Side chains at a nanobody interface with a plasmid stabilization protein

A leucine on a strand of the target, the plasmid stabilization protein from Roseateles, meets the starting nanobody in two ways: it offers backbone hydrogen bonds, and it provides a nonpolar surface to pack against. Neighbouring helices add more leucines and several charged side chains to the site.

Target sequence: MKVCLHVEAQSDLLSIRKYIAARNQRRASSFVRELLDKIEGLAQMGDSFPVIARYARSGLRRRIHGNYQIIYRVFEEENTVDVLYVLHTSRDNVAFLAAWE

Starting nanobody: EVQLVESGGGLVQPGGSLRLSCAASGFTIHSYAMSWVRQAPGKGLEWIGRIFAHSITTYNPSLKSLVTISRDNSKNTLYLQMNSLRAEDTATYYCAKDKDDETLVPNWVDEIDYWGQGTTVTVSS

Backbone model:
Amino acid sequence: MKVCLHVEAQSDLLSIRKYIAARNQRRASSFVRELLDKIEGLAQMGDSFPVIARYARSGLRRRIHGNYQIIYRVFEEENTVDVLYVLHTSRDNVAFLAAWE
Amino acid sequence: EVQLVESGGGLVQPGGSLRLSCAASGFTIHSYAMSWVRQAPGKGLEWIGRIFAHSITTYNPSLKSLVTISRDNSKNTLYLQMNSLRAEDTATYYCAKDKDDETLVPNWVDEIDYWGQGTTVTVSS
Repeated sequence: MKVCLHVEAQSDLLSIRKYIAARNQRRASSFVRELLDKIEGLAQMGDSFPVIARYARSGLRRRIHGNYQIIYRVFEEENTVDVLYVLHTSRDNVAFLAAWE
Repeated sequence: EVQLVESGGGLVQPGGSLRLSCAASGFTIHSYAMSWVRQAPGKGLEWIGRIFAHSITTYNPSLKSLVTISRDNSKNTLYLQMNSLRAEDTATYYCAKDKDDETLVPNWVDEIDYWGQGTTVTVSS
């Protein structure tokens, strides 16, 4: 499968890098690389991580890495994995993800 | 000595599909991020999308449903598949090479190193 990173997810990764870099520049770079490796790995493992129950109709899944969750969907018609967001795991995302219900 | 040569442009009917190619020489395309960009007559540049980081792609949200970027490393060639073409998709299409292979940047233009000559697509009945 091919992995497509939505512009919102790219923006999320940039924000995560900025946030961590304020405290540790080297760790910011290495952590974002770890996230990109996990994102790339979804090409083979797209169905290996849980569907999010609240968004099951839309098929949203998440893969956890550190304090962040990679929100993605497998789009079988396109043979793609769409990475939609990368969100901090402590956030309440119900209103943010309402469009996916 | 870096060269990018686009091909596959031409006249196509509305609703049709077209695949553009960009043959690269002087570098290995899988080692760098690559972009497609278009310019309609009398308009500014419009970014279409980018392929980077072991074939992760990003697209302009307004075009995402109509286009697919891929590459064939054995032919050192980048592709743009376009579907459901409309008159407003008439433009010169350029492929472009980034300076690096894995960069998250807010401004894609600042990362482009080399541009192709372009290939013209005309969508007309």

All structures and binding effects here come from computation, and none has been measured. Residues are numbered sequentially along each chain, without an antibody numbering scheme.

At the start, the binder's CDR2 loop lies along the target strand, its T57 pairing backbone to backbone with target V3 and L5. CDR3 reaches the helices, and framework K64 forms a salt bridge with target D82. Every change is made in the binder, and each variant is built on and compared with the baseline, the best design so far.

What happens with I56->F, V105->A and P106->D together, when I56 in CDR2 rests against target V3, L5, I39 and E40, V105 in CDR3 grazes target Q10 and L14, and P106 grazes that same leucine? Predicted binding is reduced, so the start remains the baseline. F56 adds target L36, and D106 makes a salt bridge with target K18, but binder T57 loses a hydrogen bond to the strand. The ring may disturb that pairing, although no single change can be blamed.

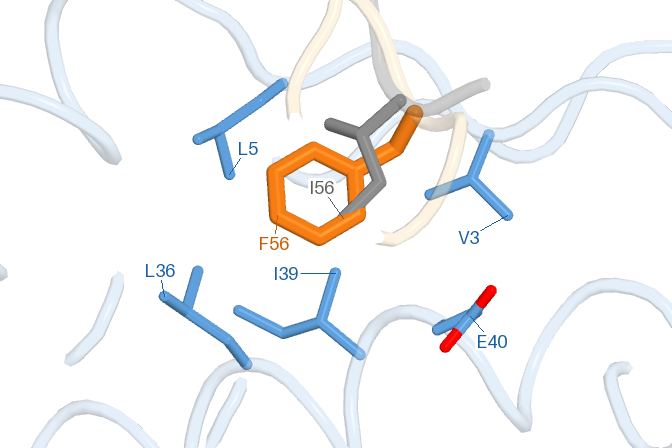
I56->F among target V3, L5, L36, I39 and E40, with the old side chain gray, the new one orange and target residues blue. In every panel, a dashed line is a polar contact in that particular model; a bond that most other predictions lack is treated as absent in the text.

How does T58->V fare, at a CDR2 position that leans on target L5? The modelled interaction gets stronger, and this variant becomes the baseline. V58 keeps L5 and also reaches target V7 and Q10. Valine has nearly the shape of threonine, with a methyl replacing the hydroxyl, which probably suits this largely nonpolar patch.

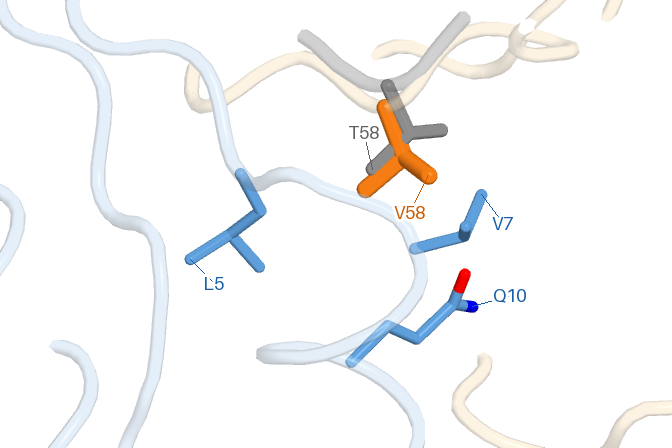
T58->V beside target L5, V7 and Q10.

Does moving a branch point matter, as I56->L does against target V3, L5, I39 and E40? It is predicted to diminish binding greatly. The nanobody shifts, L56 meets only target L36 and E40, and binder T57 loses its backbone pairing with target V3. Since the two side chains are equal in size, shape is the likely cause.

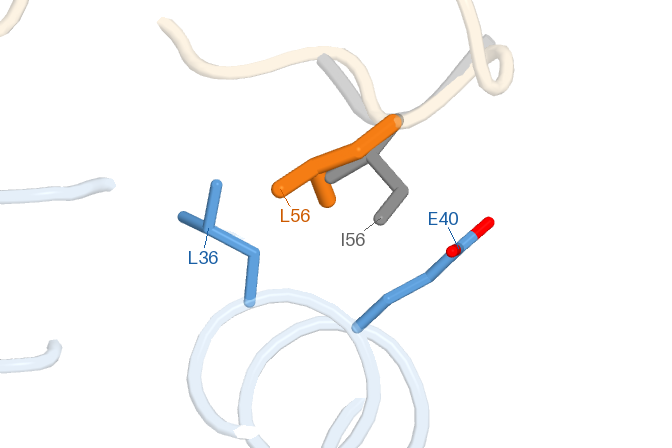
I56->L near target L36 and E40, with the old binder laid onto the new pose.

What of S55->I, I56->H and L104->I, where S55 brushes target V3, I56 sits among target V3, L5, I39 and E40, and L104 in CDR3 lies on target L13, L14 and R17? Predicted binding falls sharply. The nanobody cannot be placed reliably, so there are no new contacts to read. Altering nonpolar contacts in both loops at once may be too disruptive.

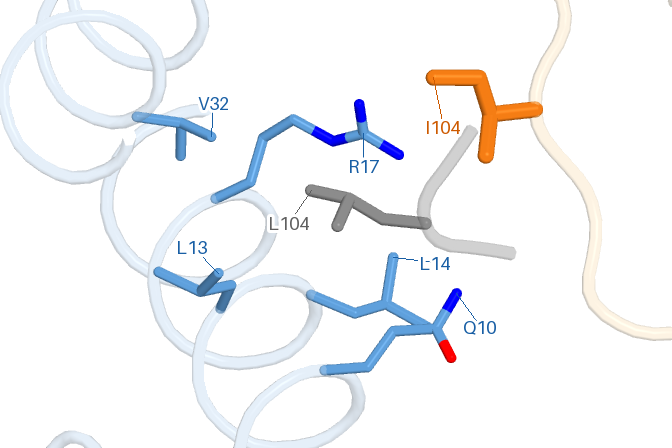
L104->I near target Q10, L13, L14, R17 and V32, with the variant laid onto the earlier pose.

Binder F52 in CDR2 covers target L5 and L36, V105 skims target Q10 and L14, and P106 now rests on that leucine. What follows from F52->Y, V105->I and P106->N? The set is predicted to be about neutral and is not carried forward. Y52 and N106 both hydrogen bond to target Q10, and I105 settles against L14. These gains may offset the lost phenylalanine packing.

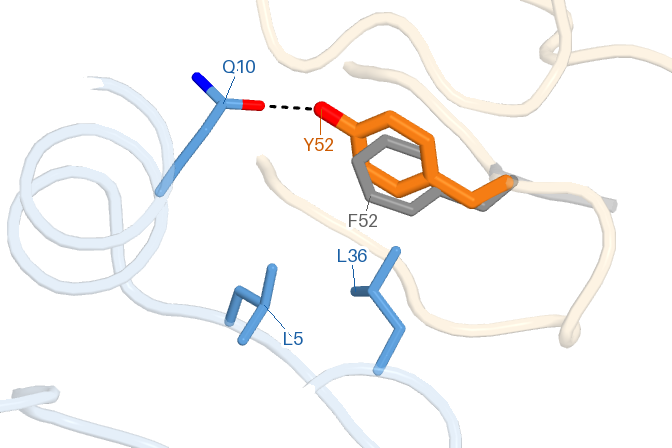
F52->Y with target L5, Q10 and L36.

In CDR3, D101 and E102 both form salt bridges with target R33, E102 also touches target L36, and P106 lies on target L14. Where do D101->F, E102->D and P106->A lead? Predicted binding is improved, and all three enter the baseline. D102 keeps the salt bridge, F101 has no lasting partner, and A106 only grazes L14. Binder H54 and S55 gain backbone hydrogen bonds to target E40, as does binder L104 to target R17. The loops may seat better, but the credit cannot be divided among the changes.

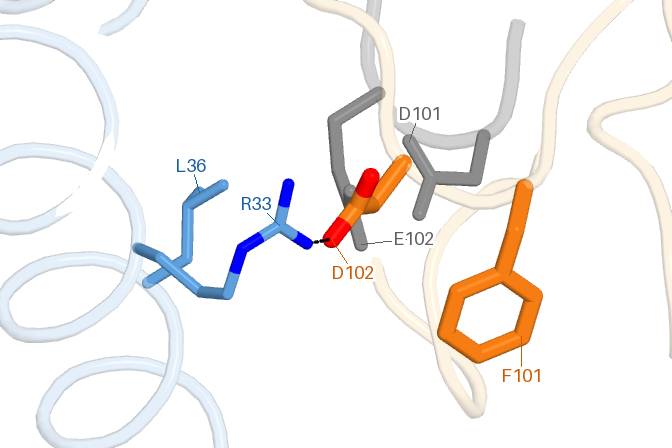
E102->D and D101->F near target R33 and L36.

What does I56->R do, with the isoleucine now lying against target L5 and E40? The modelled interaction gets much weaker, and no dependable pose emerges. Arginine could in principle pair with E40, but its long, charged side chain probably fits poorly beside the nonpolar strand residues.

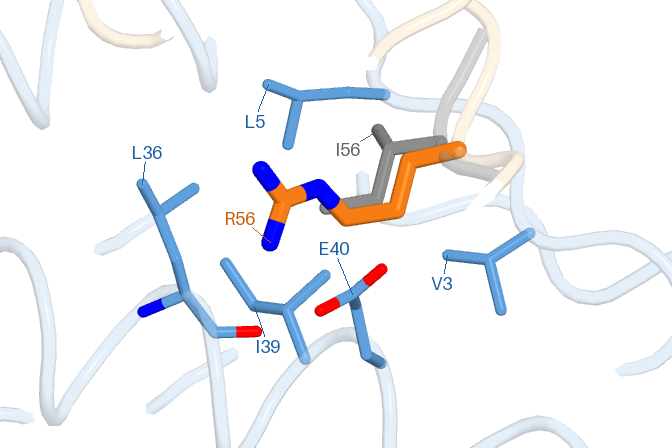
I56->R among target V3, L5, L36, I39 and E40, with the variant laid onto the earlier pose.

Binder H54 hydrogen bonds to target E40, V58 contacts target L5, V7 and Q10, and L104 lies on target L13 and L14. How do H54->Y, V58->Y and L104->G turn out? Together they are predicted to be strongly deleterious. The bound arrangement is uncertain, leaving crowding in CDR2 and lost packing in CDR3 as plausible causes that this variant cannot separate.

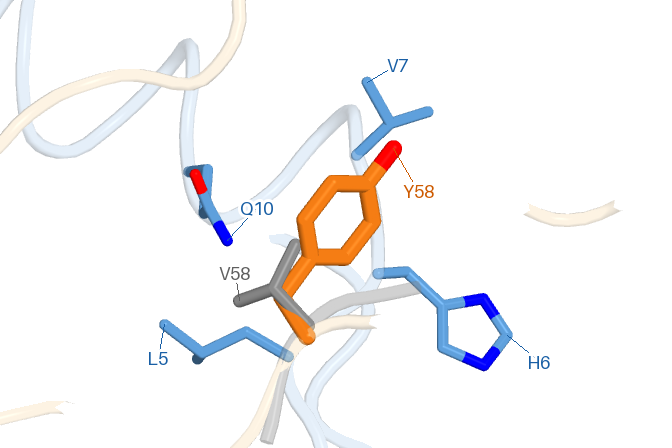
V58->Y beside target L5, H6, V7 and Q10.

And L104->D alone, given that the leucine touches target L13 and L14 while its backbone hydrogen bonds to target R17? Predicted binding is greatly reduced. The nanobody moves, D104 holds no stable contact, and binder D102 loses its salt bridge with target R33. Even with an arginine nearby, a carboxylate appears a poor match for two leucines.

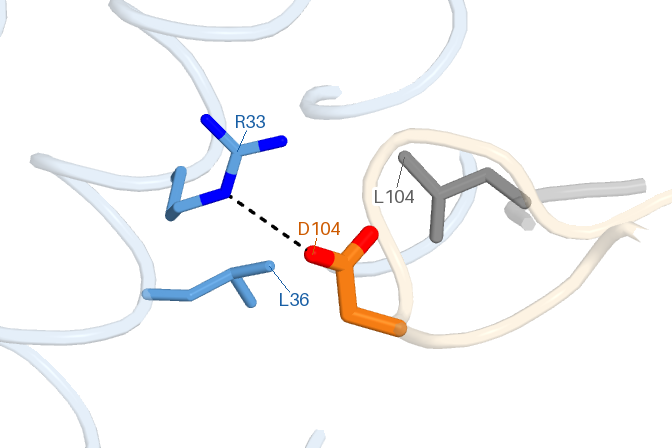
L104->D with target R33 and L36, the old binder laid onto the new pose.

What is one more carbon worth in V58->I, against target L5, V7 and Q10? Predicted binding is essentially unchanged, and valine stays. Isoleucine touches the same three residues, suggesting that there is room for it but little more to gain.

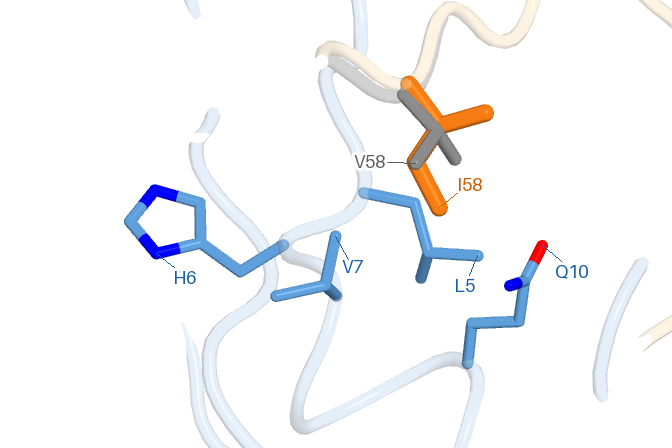
V58->I next to target L5, H6, V7 and Q10.

What if V58->F brings a ring to those same three target residues? This is predicted to diminish binding severely. F58 retains L5 and Q10 but loses V7. A broad, rigid ring probably cannot settle where a compact, branched side chain does.

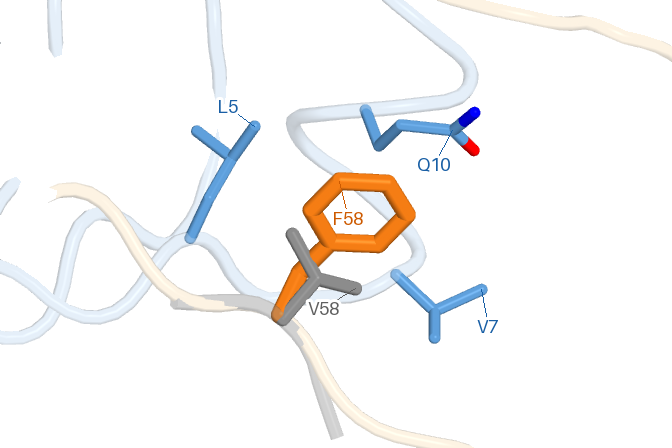
V58->F against target L5, V7 and Q10.

How about I56->T, which keeps a branch close to the backbone where isoleucine meets target L5 and E40? The modelled interaction becomes far weaker, with no trustworthy placement of the nanobody. Threonine is shorter and more polar, so branching alone seems insufficient here.

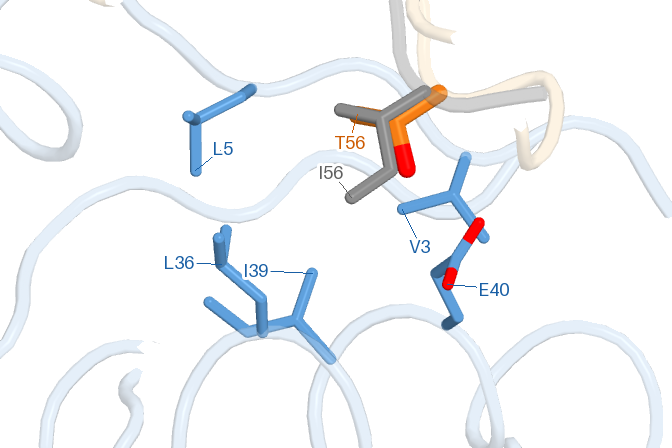
I56->T among target V3, L5, L36, I39 and E40, with the variant laid onto the earlier pose.

What comes of I29->V in CDR1, where the isoleucine has no consistent contact with the target? The change is predicted to be roughly neutral, and the baseline stands. Valine makes no regular contact either, which probably explains the indifference.

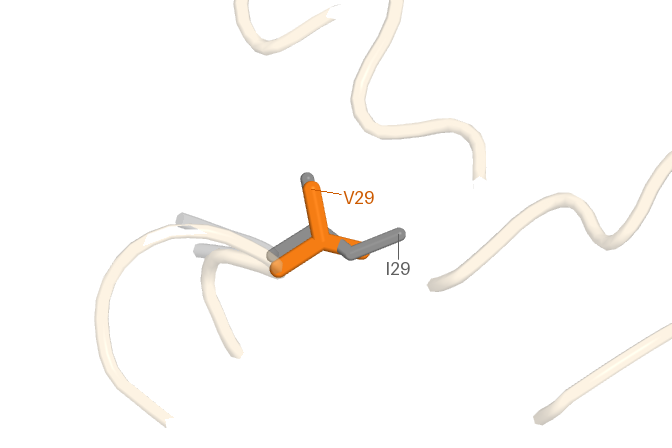
I29->V, with no target residue close enough to be drawn.

How does L104->F compare, enlarging the side chain that lies on target L13 and L14? Predicted binding is reduced. F104 keeps both leucines and adds target Q10, V32 and L36, while binder H54 trades its backbone hydrogen bond to target E40 for a hydrogen bond to D37. Accommodating the ring may cost more than its wider reach returns.

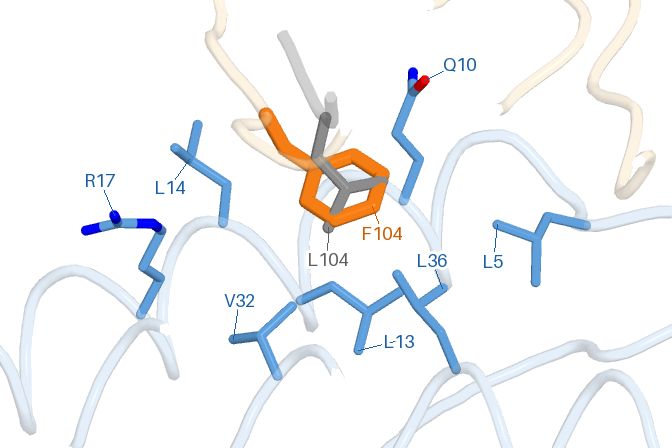
L104->F among target L5, Q10, L13, L14, R17, V32 and L36.

What would you expect from V105->S, where valine only skims target Q10 and L14? It is predicted to boost binding and joins the baseline. Serine touches those residues just as lightly. Elsewhere, binder R50 gains a hydrogen bond to target Q10, and binder F52 and H54 gain packing against target L5 and L36 respectively. The backbone hydrogen bonds to target E40 and the salt bridge to target R33 are lost. A small polar residue at this edge may let its neighbours settle better.

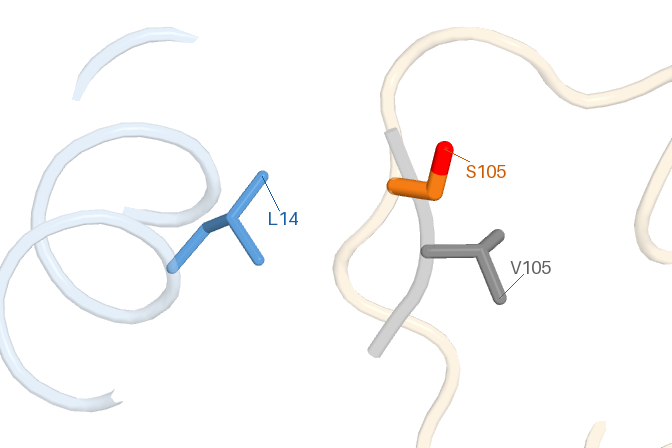
V105->S near target L14.

Next door, binder A106 now makes no persistent target contact, so what does A106->V do? The modelled interaction weakens, and alanine is kept. Valine merely brushes target L14, and the contacts do not explain the loss.

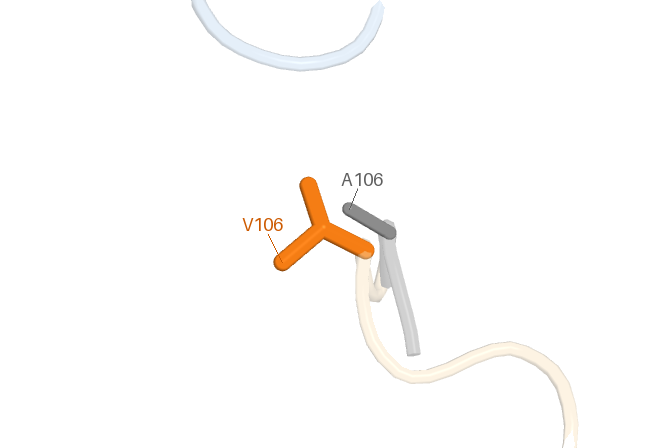
A106->V, with no target residue near enough to be shown.

What is the effect of F52->N, which puts an amide where a ring covers target L5 and L36? Predicted binding drops steeply. N52 finds no regular partner, presumably because it is too short and polar to span the two leucines.

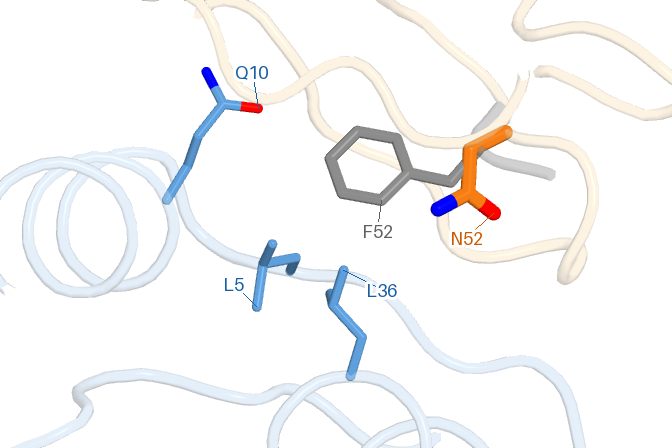
F52->N with target L5, Q10 and L36.

Where does S105->F rank, replacing a serine in light contact with target Q10 and L14? It is predicted to be deleterious. F105 scarcely reaches L14, while binder H54 loses target L36 and D37 and regains a backbone hydrogen bond to E40. The bulk seems to unsettle other contacts without adding useful packing.

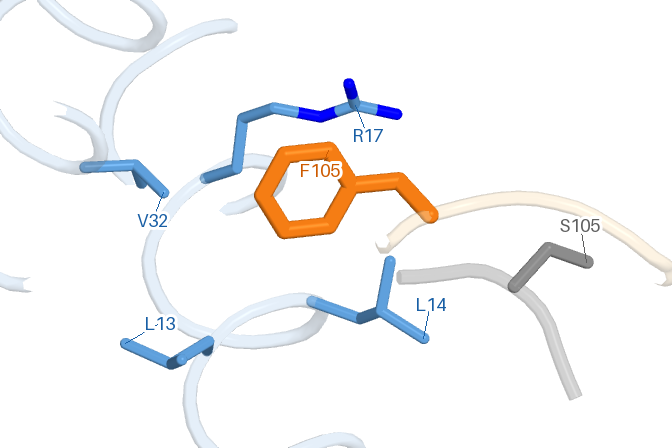
S105->F near target L13, L14, R17 and V32.

What does D102->P bring, when the aspartate now rests against target L36? Predicted binding is much reduced, and the baseline holds. P102 only grazes target R17 and L36, and binder T57 loses a hydrogen bond to the backbone of target V3. Proline removes a charge and restricts the backbone, and either effect could be responsible.

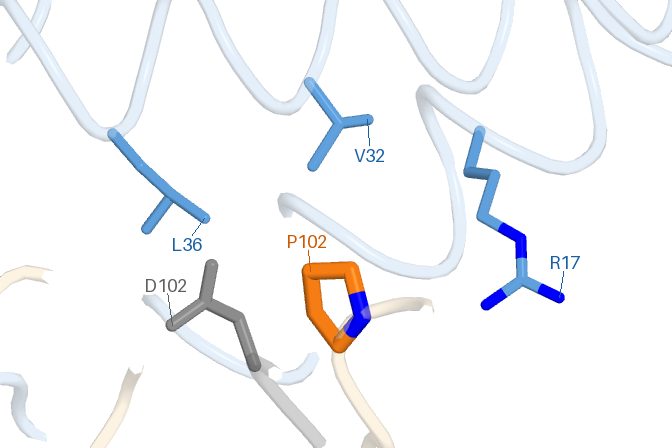
D102->P near target R17, V32 and L36.

The best design of the series therefore carries T58->V, D101->F, E102->D, V105->S and P106->A. Its predicted binding is greatly improved over the start, and its interface is modelled with confidence.

Final nanobody: EVQLVESGGGLVQPGGSLRLSCAASGFTIHSYAMSWVRQAPGKGLEWIGRIFAHSITVYNPSLKSLVTISRDNSKNTLYLQMNSLRAEDTATYYCAKDKDFDTLSANWVDEIDYWGQGTTVTVSS

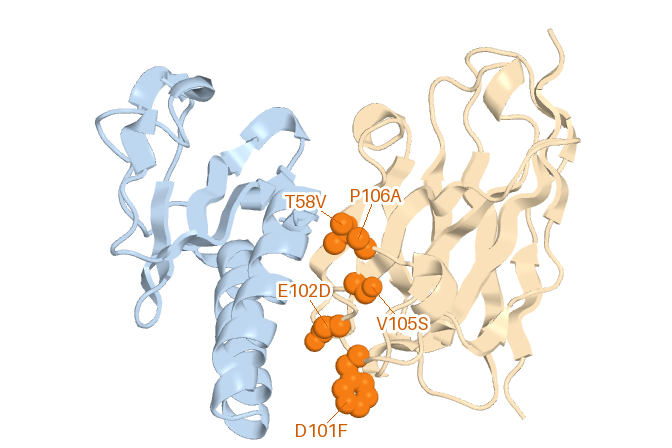
The whole final complex, with the target pale blue, the binder pale orange and side chains that differ from the start as orange spheres.

What, then, does this target want from a binder? The predictions favor a CDR2 that pairs through T57 with the backbone of target V3 and L5, flanked by closely fitted nonpolar side chains. Position 56 does best with isoleucine against target V3, L5, I39 and E40, position 58 with valine or isoleucine against target L5, V7 and Q10, and position 52 with an aromatic ring, the phenylalanine spanning target L5 and L36. Around these, binder R50, H54 and K64 make polar contacts with target Q10, D37 and D82 respectively.

In CDR3, the predictions favor leucine at 104 against target L13 and L14, followed by small residues, serine at 105 and alanine at 106. They argue against leucine, threonine or arginine at 56, a ring at 58, asparagine at 52, proline at 102, aspartate at 104, phenylalanine at 104 or 105, and valine at 106. On this surface, matching the shape of each nonpolar patch is predicted to matter more than touching additional residues.